The target is RidA, an enamine deaminase from Alphaproteobacteria: MQIERIAYPPDAKGQTPPYSKLVKTAAGLVFVAGQVGMDEGGQPVPGGIEAETHRMFANLKSALAAAGLGLADVVKATVWLTSADDITTFNSIYHDYFGADLPARACVQSGLMGPFKVEIDVIAAAR

The starting binder is a nanobody of 123 residues: EVQLVESGGGLVQAGGSLRLFCAASGFTVSSYSVAWLRQAPGKRREWVATIFRSGNTYYADSVKDRFTISRDNAKNTVSLQMNSLKPEDTAIYFCARLRYAGIGGDEDLYAYWGQGTQVTVSS

Folding the sequences together gives this model.
Amino acid sequence: MQIERIAYPPDAKGQTPPYSKLVKTAAGLVFVAGQVGMDEGGQPVPGGIEAETHRMFANLKSALAAAGLGLADVVKATVWLTSADDITTFNSIYHDYFGADLPARACVQSGLMGPFKVEIDVIAAAR
Amino acid sequence: EVQLVESGGGLVQAGGSLRLFCAASGFTVSSYSVAWLRQAPGKRREWVATIFRSGNTYYADSVKDRFTISRDNAKNTVSLQMNSLKPEDTAIYFCARLRYAGIGGDEDLYAYWGQGTQVTVSS
């Protein structure tokens, strides 16, 4: 049984972060690294929780696509919001993206390792 | 068979208004997300506005507060009300049905396209 790991590309110093972009298990569960609403330069996109959530989903879709998957394949989501005041706006956008294929979810208020308002990680099913 | 047909384009003076229509057949507009995109001469196609299946609407920064996307479920149409038009709004305008939820100009987001309608804004 083989585990497949997809890495991030090296940075300007030839180094990669100490985690995989995506890990696919032999049983078909796929674990995706946490995604935030960051631009190509690693900074939050301007526009607050609305803009960051749309960009976060664009980044998540890109990560899933590396394994040939989409949002409809997601079965579990974990969401961190830095402010509880953002939950209503976040949920409205979140529901637009997942539609009828809502994953099981935990959503909590927490600090993040960078200046982002929201982060998501997901587990997808490859089958 | 899914089809999208745009109409309502034309010539308008700067500061004027125009309303575009996208007539859908082969699907119900309330059951899918639909967007407007535009392509100016010599430029890439850019995203203008999206109405999600939920009815939530989102706009490119360049048109925010001037354009309004809406749908009429009885007529099975999506429309784009364009106010305070500027010469830089001159483009062929396309409506498109989304394949995946999302906003922006990534053409992979869109499954079906109309033929487009020309909007020309003169100074």

The site is a largely helical patch of RidA. From the nanobody's CDR2 loop, Phe52, Ser54, Asn56 and Tyr58 gather around target Asp96, also reaching Glu50, His54 and Ser92. From CDR3, Ala101 meets target Lys61 and Tyr97, while Ile103 rests on target His54. Numbering runs sequentially along each chain and follows no antibody scheme.

Every structure and outcome here is computed, with nothing measured at the bench. Each trial alters the best design so far, called the reference, and is compared with it.

## Trial 1: Y100E/G105Y

With Y100E/G105Y in CDR3, computed binding goes up, and the variant becomes the reference. Binder Tyr100 only grazes target Lys61, whereas Glu100 forms a salt bridge with it. Position 105 makes no consistent contact as either glycine or tyrosine. The new charge pair is the likelier source of the gain, though the changes are not tested separately.

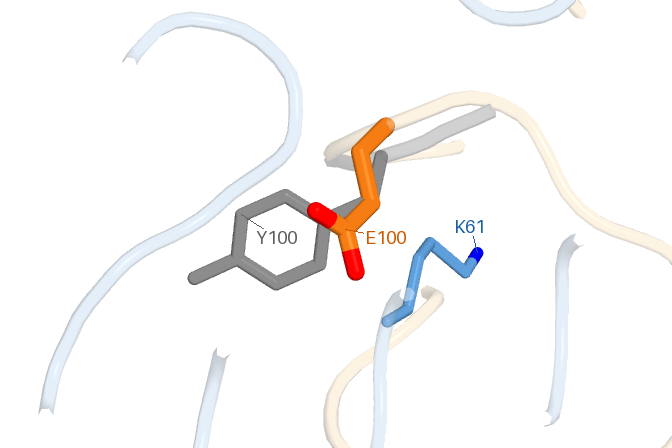
Y100E beside target Lys61, with the old side chain in gray, the new one in orange and the target in blue. Each close-up shows one of several predicted models, with close polar atoms joined by dashes; the description keeps to bonds found in a majority of the models.

## Trial 2: F52Y/Y58V

The CDR2 pair F52Y/Y58V comes out far behind in the prediction. In the reference, Phe52 lies against target His54 and Asp96, and Tyr58 covers target Glu50, His54 and Ile93. The variant cannot be placed reliably on RidA. Valine may be too short to replace the ring at 58, and the added hydroxyl may crowd position 52.

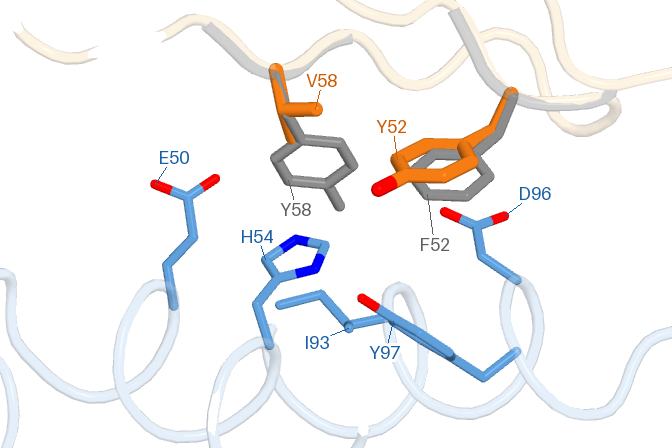
F52Y/Y58V overlaid on the reference pose, with target Glu50, His54, Ile93 and Asp96.

## Trial 3: A101K/I103T

Predicted affinity is much lower for A101K/I103T. Binder Ala101 normally sits against target Tyr97 and hydrogen-bonds through its backbone to target Lys61, while Ile103 leans on target His54. No dependable pose emerges after the changes. A long, positive lysine may be unwelcome near Lys61, and threonine offers less nonpolar surface than isoleucine.

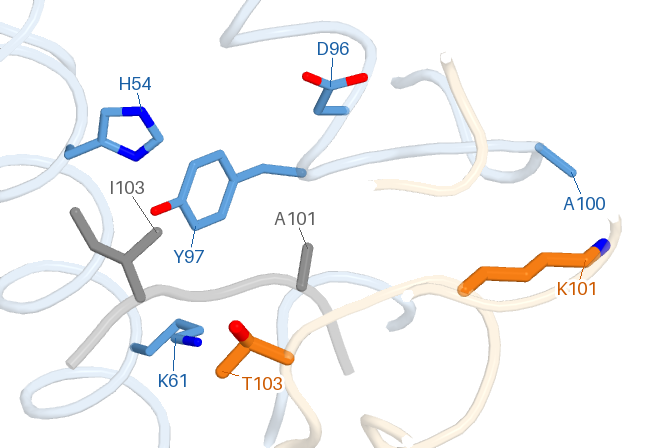
A101K/I103T laid onto the reference pose, near target His54, Lys61, Asp96 and Tyr97.

## Trial 4: F52Y/G102A

F52Y/G102A is strongly disfavored by the calculation, which finds no convincing complex. The ring facing target His54 and Asp96 again gains a hydroxyl. Binder Gly102, which brushes target Lys61 and Tyr97, gains a methyl group that could restrict how CDR3 bends. Both Tyr52 variants have now lost, but each carries another change.

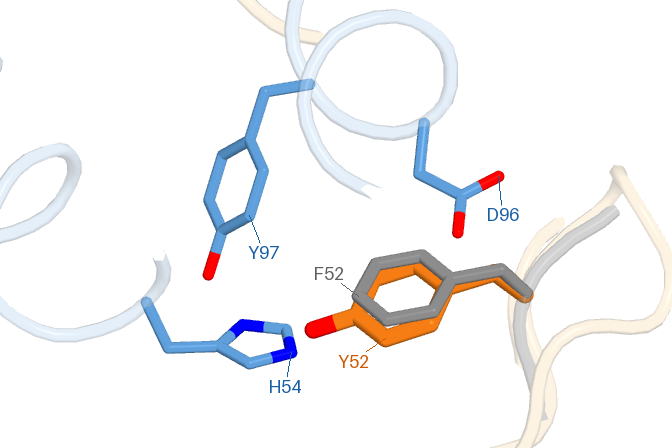
F52Y superimposed on the reference pose, beside target His54, Asp96 and Tyr97.

## Trial 5: A101K/I103V

Computed binding drops sharply with A101K/I103V, and the pose is uncertain. Valine keeps the binder's side chain near target His54 nonpolar, yet the pair fails as A101K/I103T does. Suspicion falls on the shared lysine, which puts bulk and charge where a small alanine meets target Tyr97.

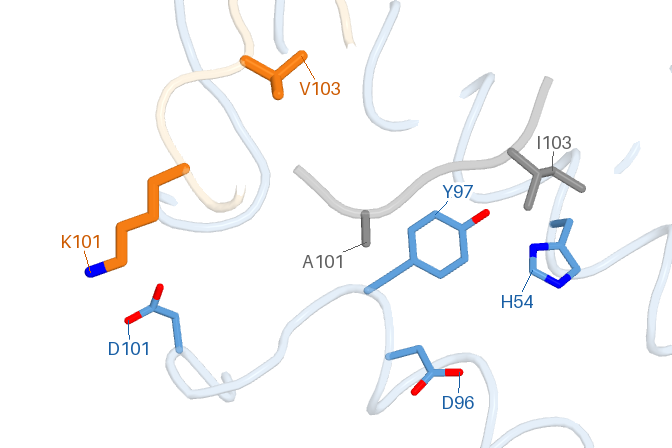
A101K/I103V placed on the reference pose, with target His54, Asp96, Tyr97 and Asp101.

## Trial 6: N56L/L109R

N56L/L109R falls far behind in the prediction, with no trustworthy placement. Binder Asn56 hydrogen-bonds to target Ser92 and Asp96, which a leucine side chain cannot do. In CDR3, Leu109 lightly touches target Lys61, so arginine there would bring like charges together. Either could account for the loss.

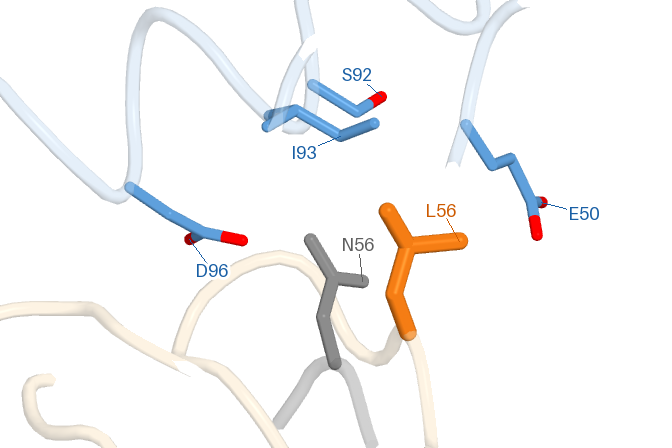
N56L with target Glu50, Ser92, Ile93 and Asp96.

## Trial 7: E100L/L109V

For E100L/L109V, predicted affinity is far lower, and no clear binding mode remains. Leucine removes the charge that pairs binder Glu100 with target Lys61, while valine shortens a side chain that scarcely reaches that lysine. The missing salt bridge seems the greater cost.

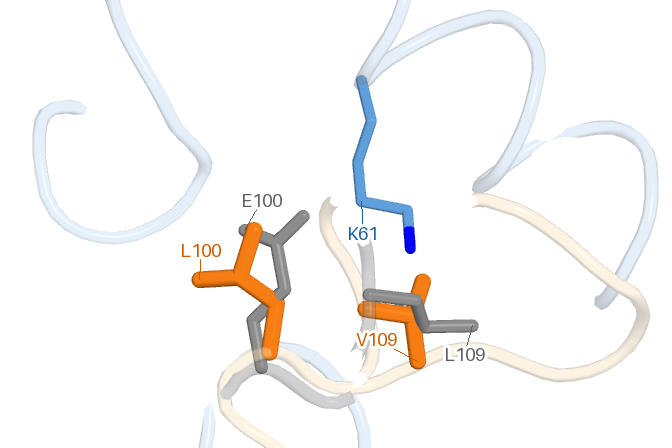
E100L/L109V shown with target Lys61.

## Trial 8: F52R/N56H

The calculation heavily disfavors F52R/N56H and does not settle on a pose. Arginine might seem a good partner for target Asp96, but it replaces a flat ring that lies against both Asp96 and His54. Histidine, meanwhile, may not reproduce the geometry of binder Asn56's hydrogen bonds to target Ser92 and Asp96.

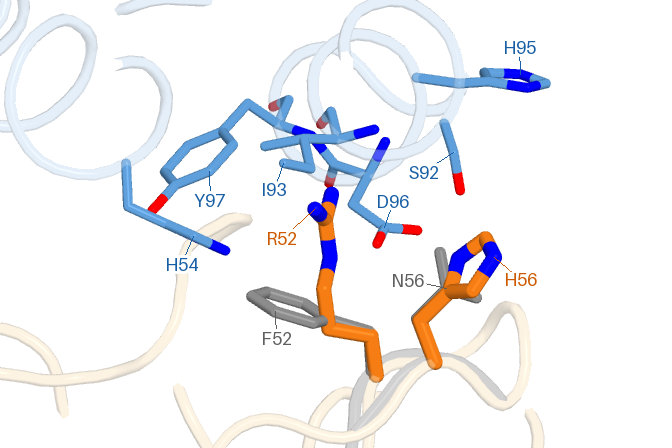
F52R/N56H overlaid on the reference pose, among target His54, Ser92, His95 and Asp96.

## Trial 9: F52K/Y58S

F52K/Y58S sends computed binding steeply down. The binder loses both CDR2 rings that meet target His54, along with their coverage of Glu50, Ile93 and Asp96, and its placement becomes unreliable. A flexible lysine and a small serine probably cannot supply the same broad surface.

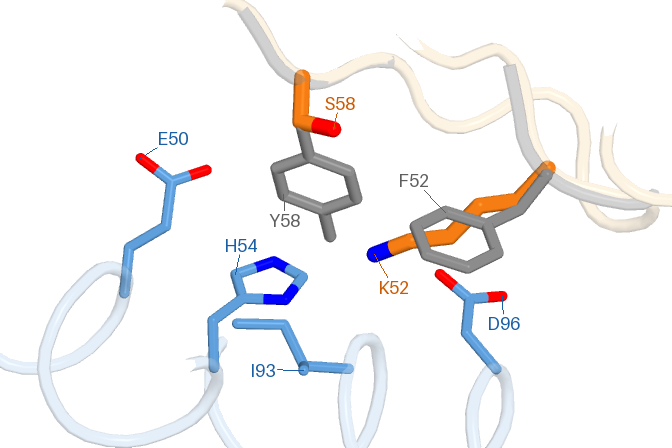
F52K/Y58S laid onto the reference pose, with target Glu50, His54, Ile93 and Asp96.

## Trial 10: E100P/I103V

With E100P/I103V, the design comes out far behind in the prediction and lacks a credible pose. Proline gives up the salt bridge to target Lys61 and constrains the CDR3 backbone. Valine trims the side chain resting on target His54, a milder change whose own effect cannot be read from this pair.

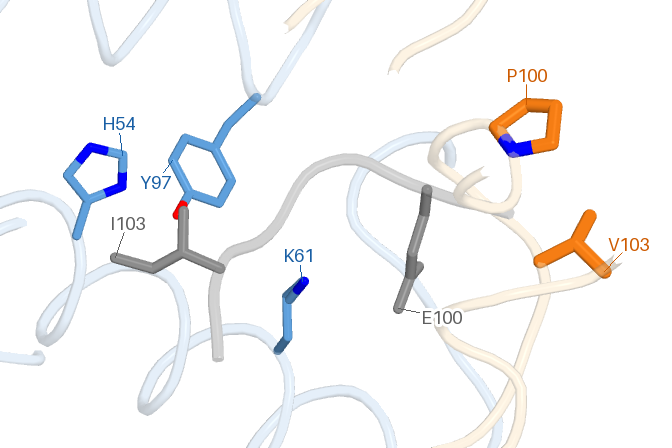
E100P/I103V superimposed on the reference pose, near target His54, Lys61 and Tyr97.

## Trial 11: G102A/I103T

Predicted affinity is lower with G102A/I103T. The nanobody adopts a different pose, in which neither new residue keeps a stable hold on RidA. Gone are Ile103's contact with target His54 and Gly102's light touch on target Lys61 and Tyr97. A stiffer, more polar loop may fit the original arrangement less well.

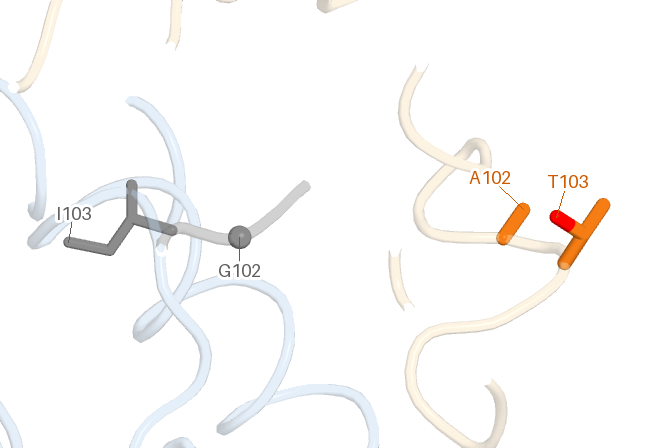
G102A/I103T with the reference binder laid onto the new pose, and no target residue near enough to draw.

## Trial 12: Y58R/E100D

Y58R/E100D is strongly disfavored by the calculation, leaving the complex unresolved. Arginine could in principle pair with target Glu50, but it sacrifices the ring that also covers His54 and Ile93. Aspartate keeps the binder's negative charge at 100, though its shorter reach may hinder pairing with target Lys61.

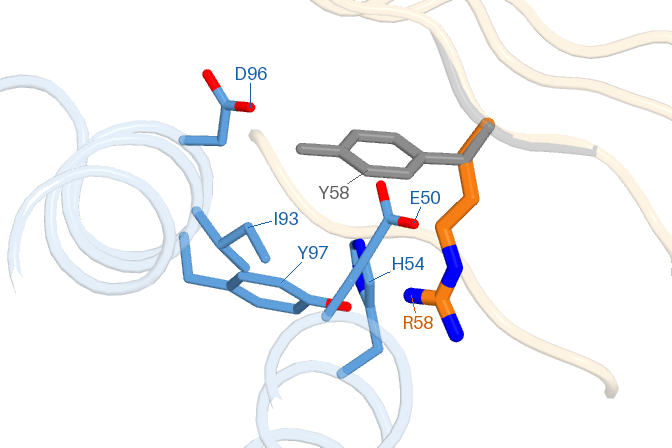
Y58R placed on the reference pose, beside target Glu50, His54, Ile93 and Asp96.

## Trial 13: F52M/Y58N

Computed binding goes far down for F52M/Y58N, with no reliable pose. Methionine is still nonpolar and asparagine can still hydrogen-bond, but neither is aromatic. Together with the earlier CDR2 trials, this suggests that ring shape matters around target His54.

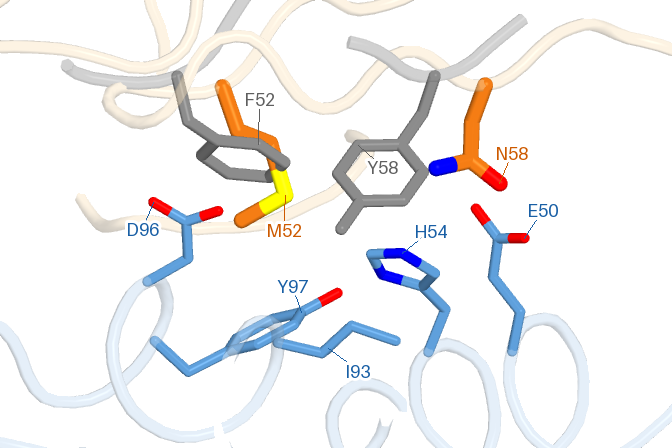
F52M/Y58N with target Glu50, His54, Ile93, Asp96 and Tyr97.

## Trial 14: Y58W/A101E

Y58W/A101E comes out behind in the prediction. Binder Trp58 preserves the contacts with target Glu50, His54 and Ile93. Binder Glu101 keeps the backbone hydrogen bond to target Lys61 and the contact with Tyr97, and now also presses against target Asp96. The contacts alone do not explain the loss, although neighboring negative charges or the larger ring could carry a cost.

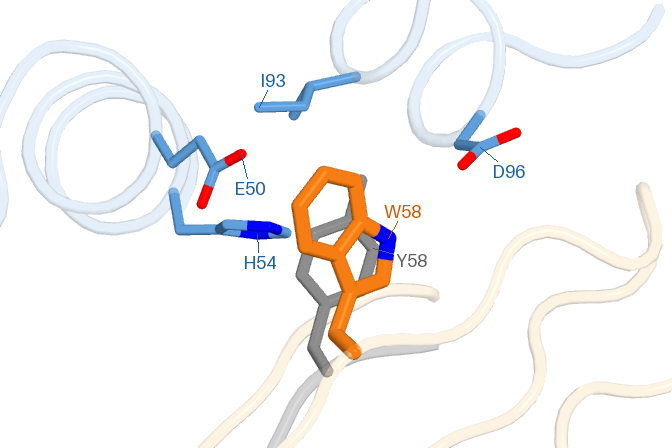
Y58W beside target Glu50, His54, Ile93 and Asp96.

## Trial 15: I103V/A111D

Predicted affinity is higher with I103V/A111D, and both CDR3 changes join the reference. Val103 rests on target His54 as isoleucine did, while position 111 has no regular target contact before or after. Elsewhere, binder Glu100 adds close packing against target Lys61, and Tyr58 loses touch with target Ile93.

These small shifts leave the gain largely unexplained. Valine is evidently acceptable here, however, which points toward A101K and E100P as the trouble in trials 5 and 10.

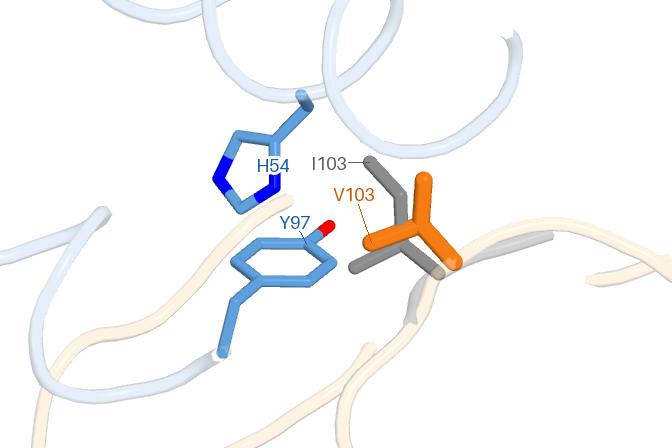
I103V with target His54 and Tyr97.

## Trial 16: G104I/L109D

G104I/L109D is favored by the calculation and becomes the reference. Where binder Leu109 only skims target Lys61, Asp109 lies against it and forms a salt bridge. Ile104 lightly touches target His54 and Tyr97, whereas glycine had no consistent contact.

The pose also shifts. Binder Phe52 gains contact with target Tyr97, and Val103 with target Ala58 and Lys61. That lysine loses its packing and salt bridge with binder Glu100, and its hydrogen bond to the Ala101 backbone. Asp109 appears to take over as its partner, but the gain belongs to the two changes together.

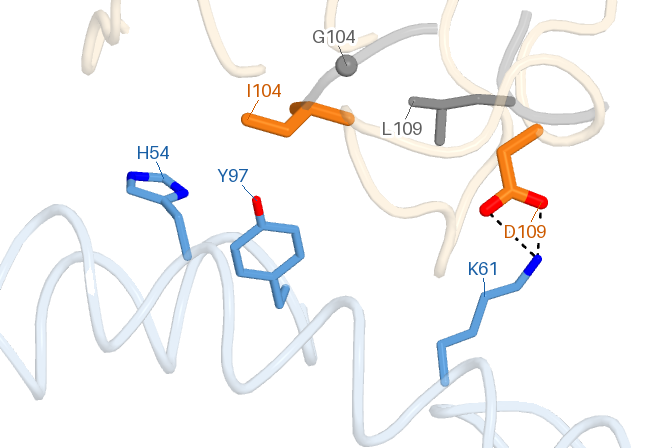
G104I/L109D near target His54, Lys61 and Tyr97.

## Trial 17: Y58G/V103Y

With Y58G/V103Y, computed binding falls a long way, and the pose becomes doubtful. Glycine removes the binder's ring from target Glu50 and His54. Tyrosine adds a ring where compact Val103 fits against target Ala58, Lys61 and Tyr97. The pair plausibly leaves a gap in one place and crowds another.

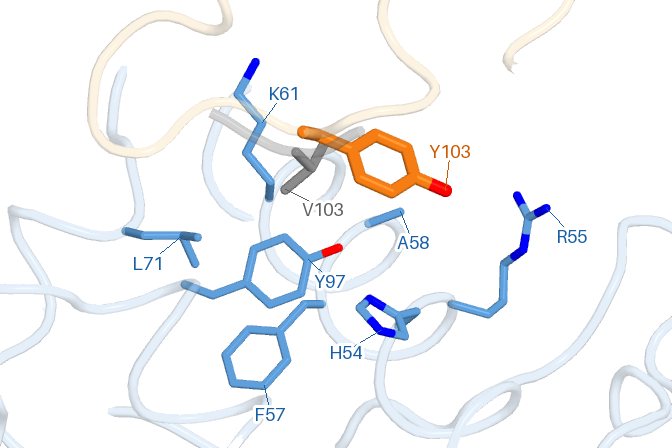
V103Y overlaid on the reference pose, among target His54, Phe57, Ala58, Lys61 and Tyr97.

## Trial 18: F52V/S54Y

F52V/S54Y has much lower predicted affinity and no well-defined pose, so the reference stands. Valine is probably too small to span target His54, Asp96 and Tyr97 as Phe52 does. Binder Ser54 hydrogen-bonds to target Asp96, and tyrosine would hold its hydroxyl much farther from the backbone.

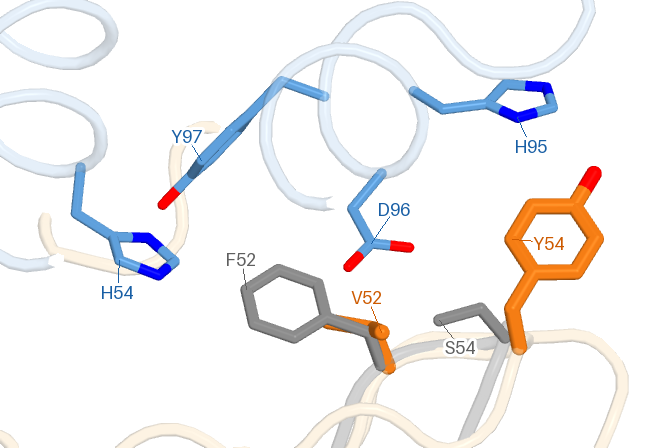
F52V/S54Y laid onto the reference pose, with target His54, His95, Asp96 and Tyr97.

## The resulting design

The best design overall comes from trial 16 and carries Y100E/I103V/G104I/G105Y/L109D/A111D: EVQLVESGGGLVQAGGSLRLFCAASGFTVSSYSVAWLRQAPGKRREWVATIFRSGNTYYADSVKDRFTISRDNAKNTVSLQMNSLKPEDTAIYFCARLREAGVIYDEDDYDYWGQGTQVTVSS

It comes out far ahead of the starting nanobody in the prediction, with a confidently modelled interface. All the retained changes lie in CDR3. Tyr105, which had no steady partner when introduced, now lies across target His54, Arg55 and Ala58. The binder's original Asp106 joins Asp109 in forming salt bridges to target Lys61.

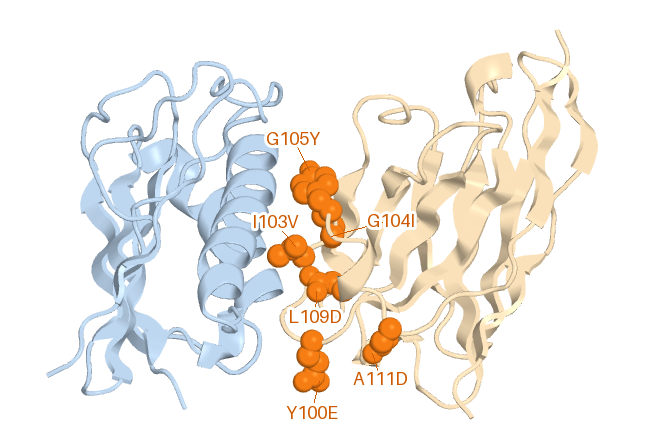
The whole final complex, with the target in pale blue, the binder in pale orange and side chains that differ from the start as orange spheres.

## What this target wants

In CDR2, the predictions favor aromatic rings alongside small hydrogen-bond donors. Phe52 covers target His54, Asp96 and Tyr97, and Tyr58 covers target Glu50 and His54. Binder Ser54 and Asn56 hydrogen-bond to target Asp96, with Asn56 also reaching Ser92. Every variant that alters one of these binder positions falls behind, even when it swaps one ring for another.

In CDR3, they favor a compact nonpolar residue at 103 against target Ala58, Lys61 and Tyr97, a tyrosine at 105 along the helix bearing target His54, and acidic side chains within reach of target Lys61. Glu100 supplies that charge in the earlier pose, and Asp106 and Asp109 supply it in the final one.

Because the changes come in pairs, lessons about single positions remain inferences. On that footing, the predictions argue against stripping the CDR2 rings, replacing the small polar partners of target Asp96, putting positive charge at binder positions 101 or 109, or making position 103 polar or bulky.